Interviewer: The target is a bacterial sensor of ECF-type sigma factor: MKHKLLYIIILLISVSSFAQPKQGKIRALKIAFITEKLNLTEAEAEKFWPIYNTYDKNTSKIKHEEVYKIRQEIRQNMGTLSDAKANELLDRLIEAENNLSNEKIKLASKLRKVISAKKIILLKVAEEEFNRKMLERMKNMRQKRMNKNKP

The starting design is a 69-residue minibinder: MDAEEEFEELFEIIFENPGDQSEDELRDFFSYFVFYFSDGSGMSFEEKDELAEFLMNEYLEFKEEEEEE

How does it sit?

Designer: All structures and outcomes here are computed predictions, with nothing measured. Binder helix 1 lies against target K25, I26 and L29 and reaches M134 and M141. Helix 2 sets aromatic rings against target Y68, M134 and M138, while helix 3 forms salt bridges with target R75 and R145.

Interviewer: Binder F15, in helix 1, rests on target M141. What does F15M do to affinity?

Designer: It leaves predicted affinity about the same, so the starting design stays. The methionine finds no lasting contact and the pose shifts, suggesting the ring contributes little.

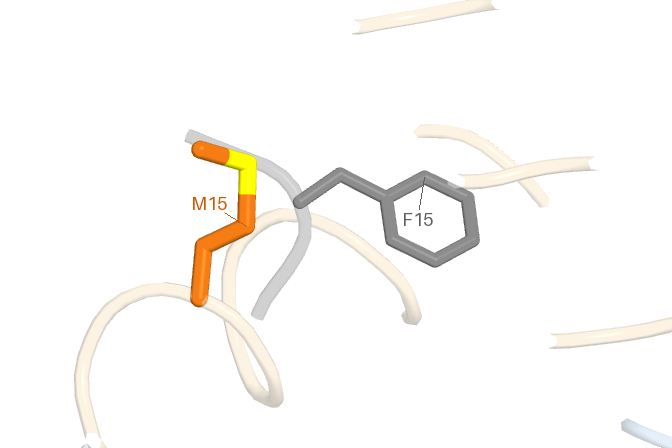
F15M, with the old binder overlaid on the new pose and no target residue close enough to draw; close-ups show old side chains gray, new ones orange and target residues blue. Each close-up shows one of several predicted models, with close polar atoms joined by dashes; the text counts only contacts that most of the models share.

Interviewer: Binder E9 pairs with target K25, and L51, in helix 3, touches target M138 and R142. Is E9L with L51N a gain in affinity?

Designer: No, predicted affinity falls sharply. Leucine loses the salt bridge, while asparagine still touches target M138 and hydrogen-bonds to R142. Either the lost charge pair or a polar group beside methionine could be responsible.

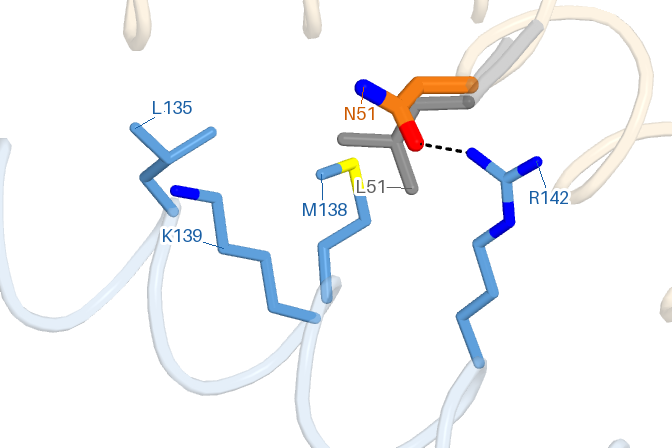
L51N with target L135, M138, K139 and R142.

Interviewer: Binder E58, in helix 3, forms a salt bridge with target R145. How does the E58Y mutant fare?

Designer: About equally in the prediction, so it is not kept. Tyrosine lies against target M141 and R145, and that packing may offset the lost bridge.

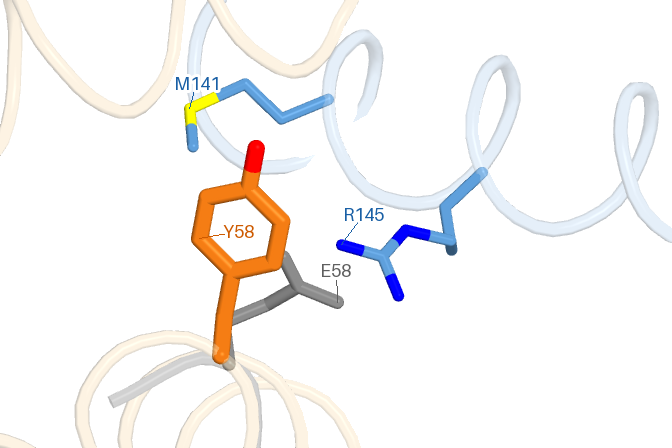
E58Y with target M141 and R145.

Interviewer: Binder E5, in helix 1, has no regular partner on the target. Does E5D make the binder stickier?

Designer: Yes, it is predicted to be stickier and becomes the best design so far. The shorter aspartate has no partner either, and two hydrogen bonds to target K22 disappear, so the contacts do not explain the gain.

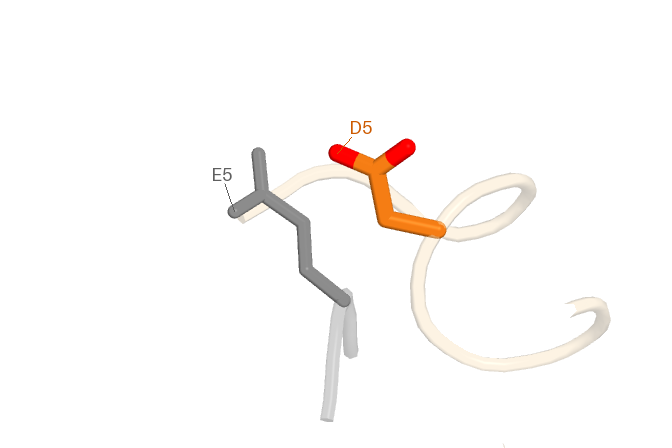
E5D, with no target residue close enough to draw.

Interviewer: In helix 2, binder S31 hydrogen-bonds to target Y68, and F37 nestles among target F130, N131, M134 and M138. Would S31L with F37M be an upgrade?

Designer: No, a large predicted downgrade. The mutant cannot be placed reliably, so its contacts are unknown. Removing a hydrogen bond and a well-surrounded ring together may undermine helix 2's hold.

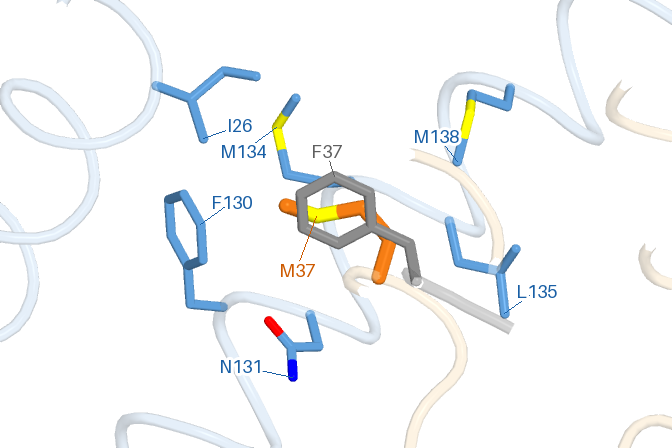
F37M with target I26, F130, N131, M134, L135 and M138.

Interviewer: Binder F15 touches target M141, and loop residue S41 grazes target L135. With F15Y and S41K, would binding suffer?

Designer: Yes, predicted binding suffers. Tyrosine loses the contact, while lysine reaches target R132 and L135. Placing a positive charge beside arginine may cost something, though the substitutions cannot be separated.

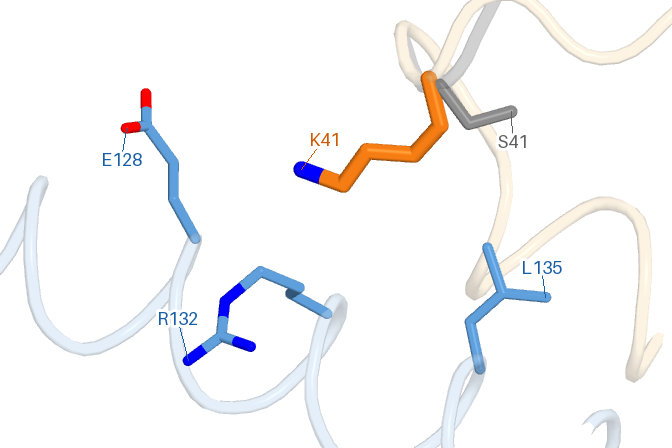
S41K with target E128, R132 and L135.

Interviewer: Binder P18, in helix 1, now has no consistent contact, and E61, in helix 3, only brushes target R145. What do P18F and E61R do to affinity?

Designer: They raise predicted affinity and join E5D in the best design so far. The pose shifts, with phenylalanine against target K4, L5 and I8, and arginine alongside target R145 despite their like charges. Covering that largely hydrophobic patch with a ring plausibly helps, but the credit belongs to the pair.

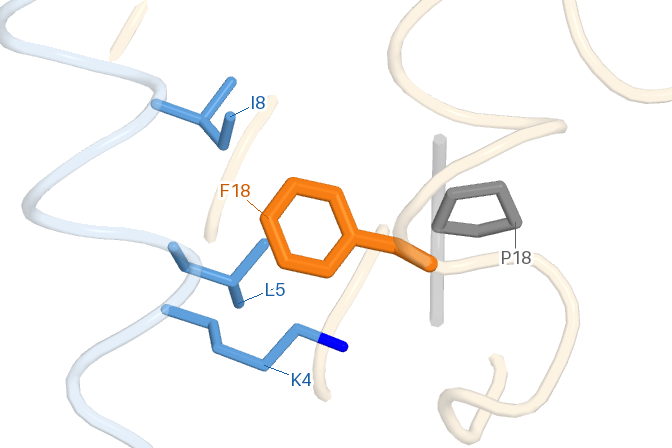
P18F with target K4, L5 and I8, the old binder overlaid on the new pose.

Interviewer: In this pose, binder F7 touches target M134, M138 and M141, and binder F29 touches target I9. Does F7L with F29L gain affinity?

Designer: No, modelled affinity drops steeply. Binder L7 loses target M134, although binder L29 keeps target I9 and adds L5. The smaller leucines may fill these spaces less well than flat rings.

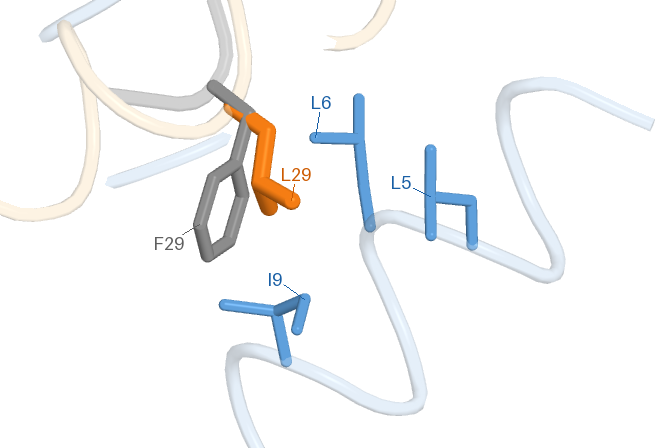
F29L with target L5, L6 and I9.

Interviewer: Binder E58 still pairs with target R145. How does E58L fare against the best design so far?

Designer: Far worse in the prediction. Leucine only skims target M141 and R145, and the pose moves. Since tyrosine is tolerated in the starting design, this position may need firm contact with that arginine, through either charge or a ring.

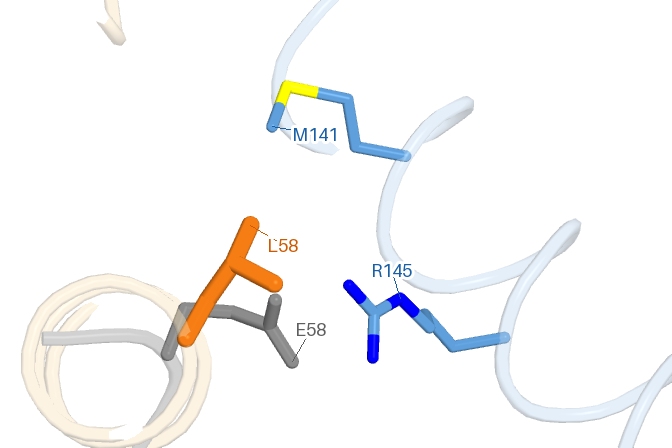
E58L with target M141 and R145.

Interviewer: Binder E6 touches target K25, I26 and L29 and pairs with R137. Binder Y32 meets target I9, H64 and Y68. Do E6Q and Y32F make it stickier?

Designer: No, it is predicted to be less sticky. Glutamine retains only target L29, while phenylalanine adds target I13 and K63. The lost salt bridge may outweigh the extra packing, though the missing hydroxyl could also matter.

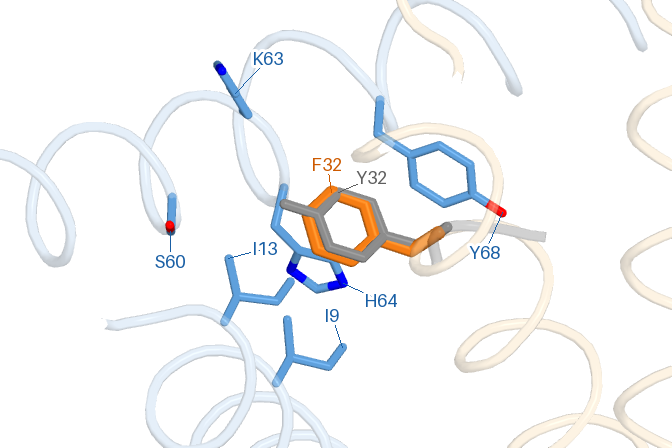
Y32F with target I9, I13, S60, K63, H64 and Y68.

Interviewer: Binder D49, in helix 3, pairs with target R75. Suppose someone swaps in D49R. Is that an upgrade?

Designer: No, a major downgrade in predicted binding. The arginine settles on nothing and the pose shifts, probably because reversing the charge turns attraction into repulsion.

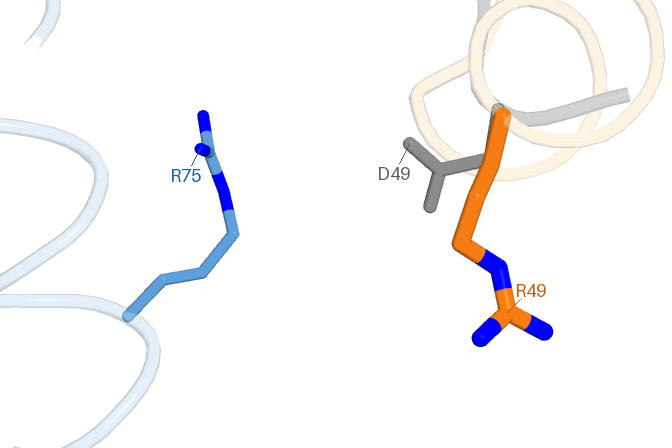
D49R with target R75.

Interviewer: Binder N17, in helix 1, makes no lasting contact. Would binding suffer with N17D?

Designer: Yes, binding is expected to suffer. Aspartate touches target K22, but the pose shifts and binder E6 loses target I26 and R137. Attraction to the lysine may draw helix 1 away from better contacts.

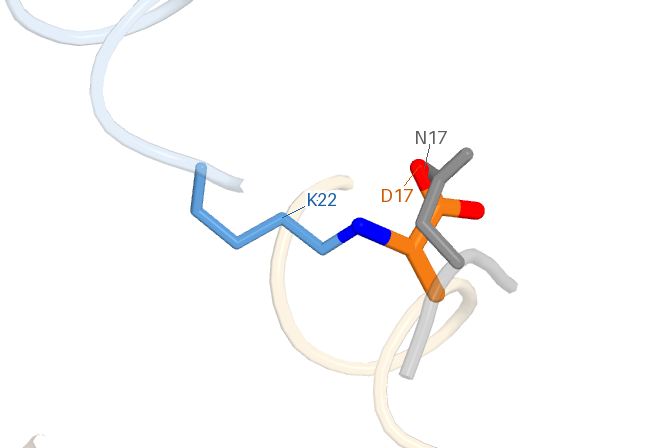
N17D with target K22, the old binder overlaid on the new pose.

Interviewer: Binder F18 covers target K4, L5 and I8, while F54, in helix 3, meets target M141, R142 and R145. What do F18L and F54L do to affinity?

Designer: They reduce predicted affinity. In a shifted pose, binder L18 leaves its patch and L54 keeps only target R142. Leucine seems to lack the reach of either ring.

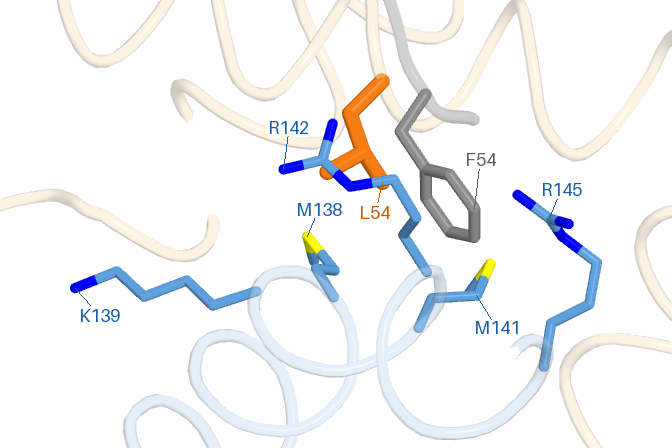
F54L with target M138, K139, M141, R142 and R145.

Interviewer: Binder F18 sits on that same patch, and R61 lies beside target R145. Is F18L with R61E a gain?

Designer: No, computed affinity falls. Glutamate forms a salt bridge with target R145, yet leucine again loses the patch and the pose moves. Both F18L mutants suggest the ring matters, although neither isolates it.

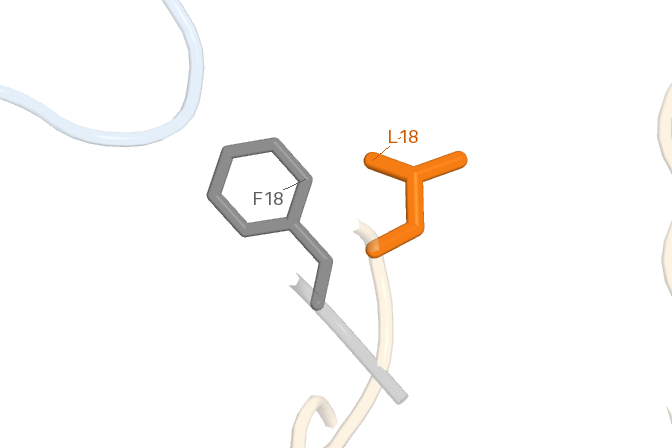
F18L, with the old binder overlaid on the new pose and no target residue close enough to draw.

Interviewer: Binder E4 pairs with target K144, and binder L51 touches target M138, K139 and R142. How does E4Y with L51A fare?

Designer: It is predicted to fare much worse. Tyrosine lies against target M141 and K144 and hydrogen-bonds to the M141 backbone, but alanine reaches nothing. Those additions apparently cannot replace a salt bridge and leucine's bulk.

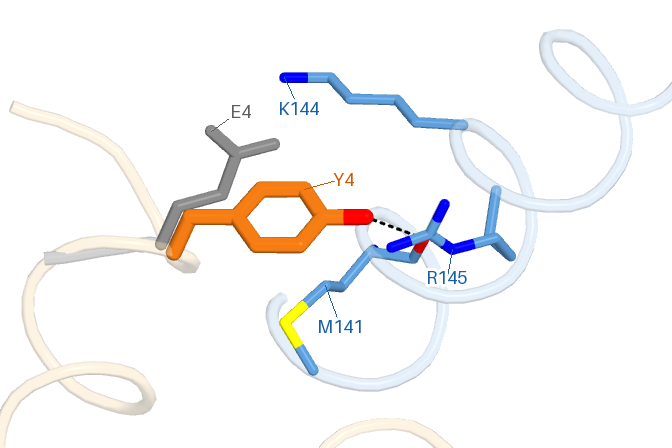
E4Y with target M141, K144 and R145.

Interviewer: Binder S38, in helix 2, touches target L135. Does S38A make the binder stickier?

Designer: No, far less sticky in the prediction. Alanine keeps that contact, but the pose shifts and helix 1 loses several interactions. The local contacts do not explain why losing one hydroxyl costs so much.

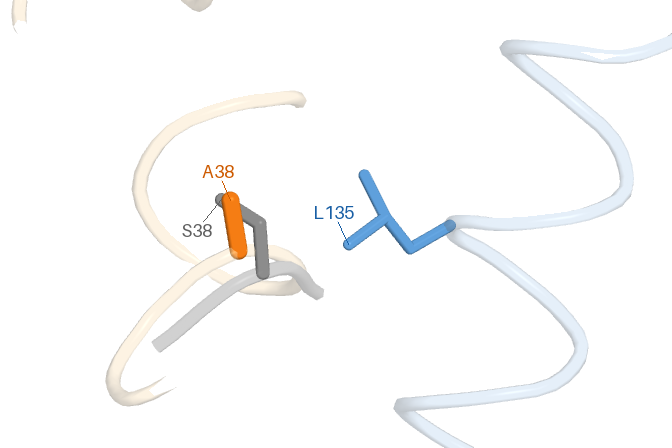
S38A with target L135.

Interviewer: Binder E9 touches target G24 and K25, hydrogen-bonding to the K25 backbone, and binder F29 rests on target I9. Would E9I with F29M be an upgrade?

Designer: No, a severe predicted downgrade. Neither new side chain holds a contact, and the pose moves. Isoleucine's side chain cannot hydrogen-bond, and flexible methionine may be a poor replacement for the ring.

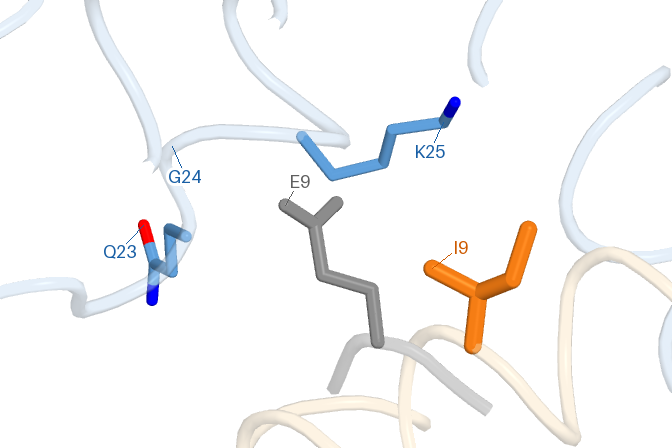
E9I with target Q23, G24 and K25.

Interviewer: Binder E4 pairs with target K144, and F33, in helix 2, sits among target I13, I26 and M138. With E4N and F33W, would binding suffer?

Designer: Yes, predicted binding suffers badly. Asparagine merely grazes target N140, and tryptophan meets target Q23 and I26 in a shifted pose. The lost charge, an oversized ring or both could be responsible.

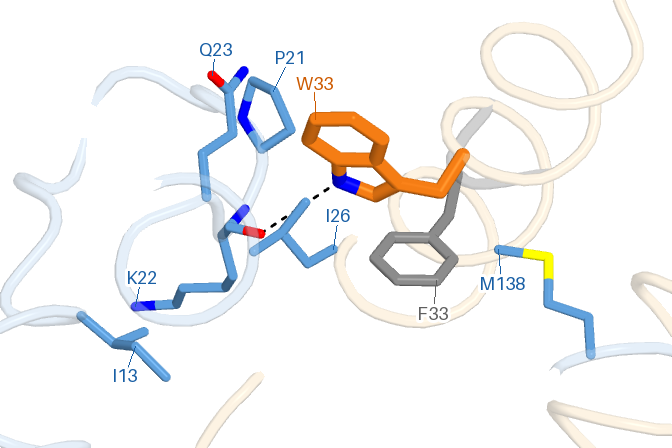
F33W with target I13, P21, K22, Q23, I26 and M138.

Interviewer: Which design is best overall?

Designer: The one carrying E5D, P18F and E61R, predicted to bind far better than the start: MDAEDEFEELFEIIFENFGDQSEDELRDFFSYFVFYFSDGSGMSFEEKDELAEFLMNEYLRFKEEEEEE

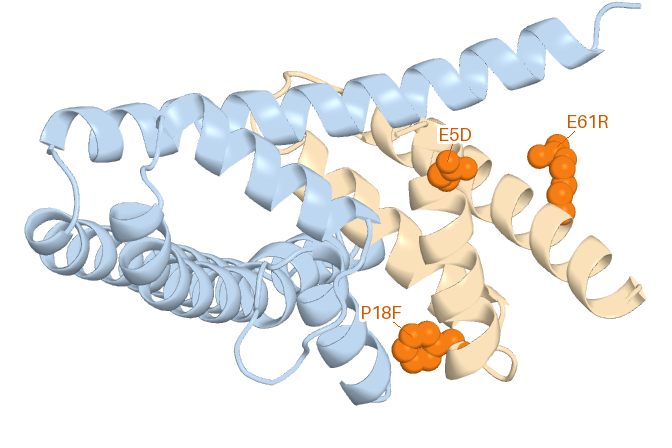
The whole final complex, with the target pale blue, the binder pale orange and the side chains of E5D, P18F and E61R as orange spheres.

Interviewer: What does this target want from a binder?

Designer: The predictions favor aromatic packing flanked by acidic side chains. Binder F7, F33, F37 and L51 gather around target M138, F18 and F29 cover the target's N-terminal helix, and F54 lies against target M141, R142 and R145. Binder S31 and Y32 engage target Y68. Much of this evidence comes from paired substitutions, so individual contributions remain uncertain.

Around that packing, binder E4, E6, D49 and E58 pair with target K144, R137, R75 and R145 respectively, while binder E9 hydrogen-bonds to the target backbone. The predictions also favor aspartate at binder position 5 and serine at 38, for unclear reasons, and accept arginine at 61 alongside F18. They disfavor mutants that shrink the well-packed hydrophobic side chains, enlarge F33, add an acid at 17, or remove a salt bridge, although a ring can stand in at 58 in the starting design.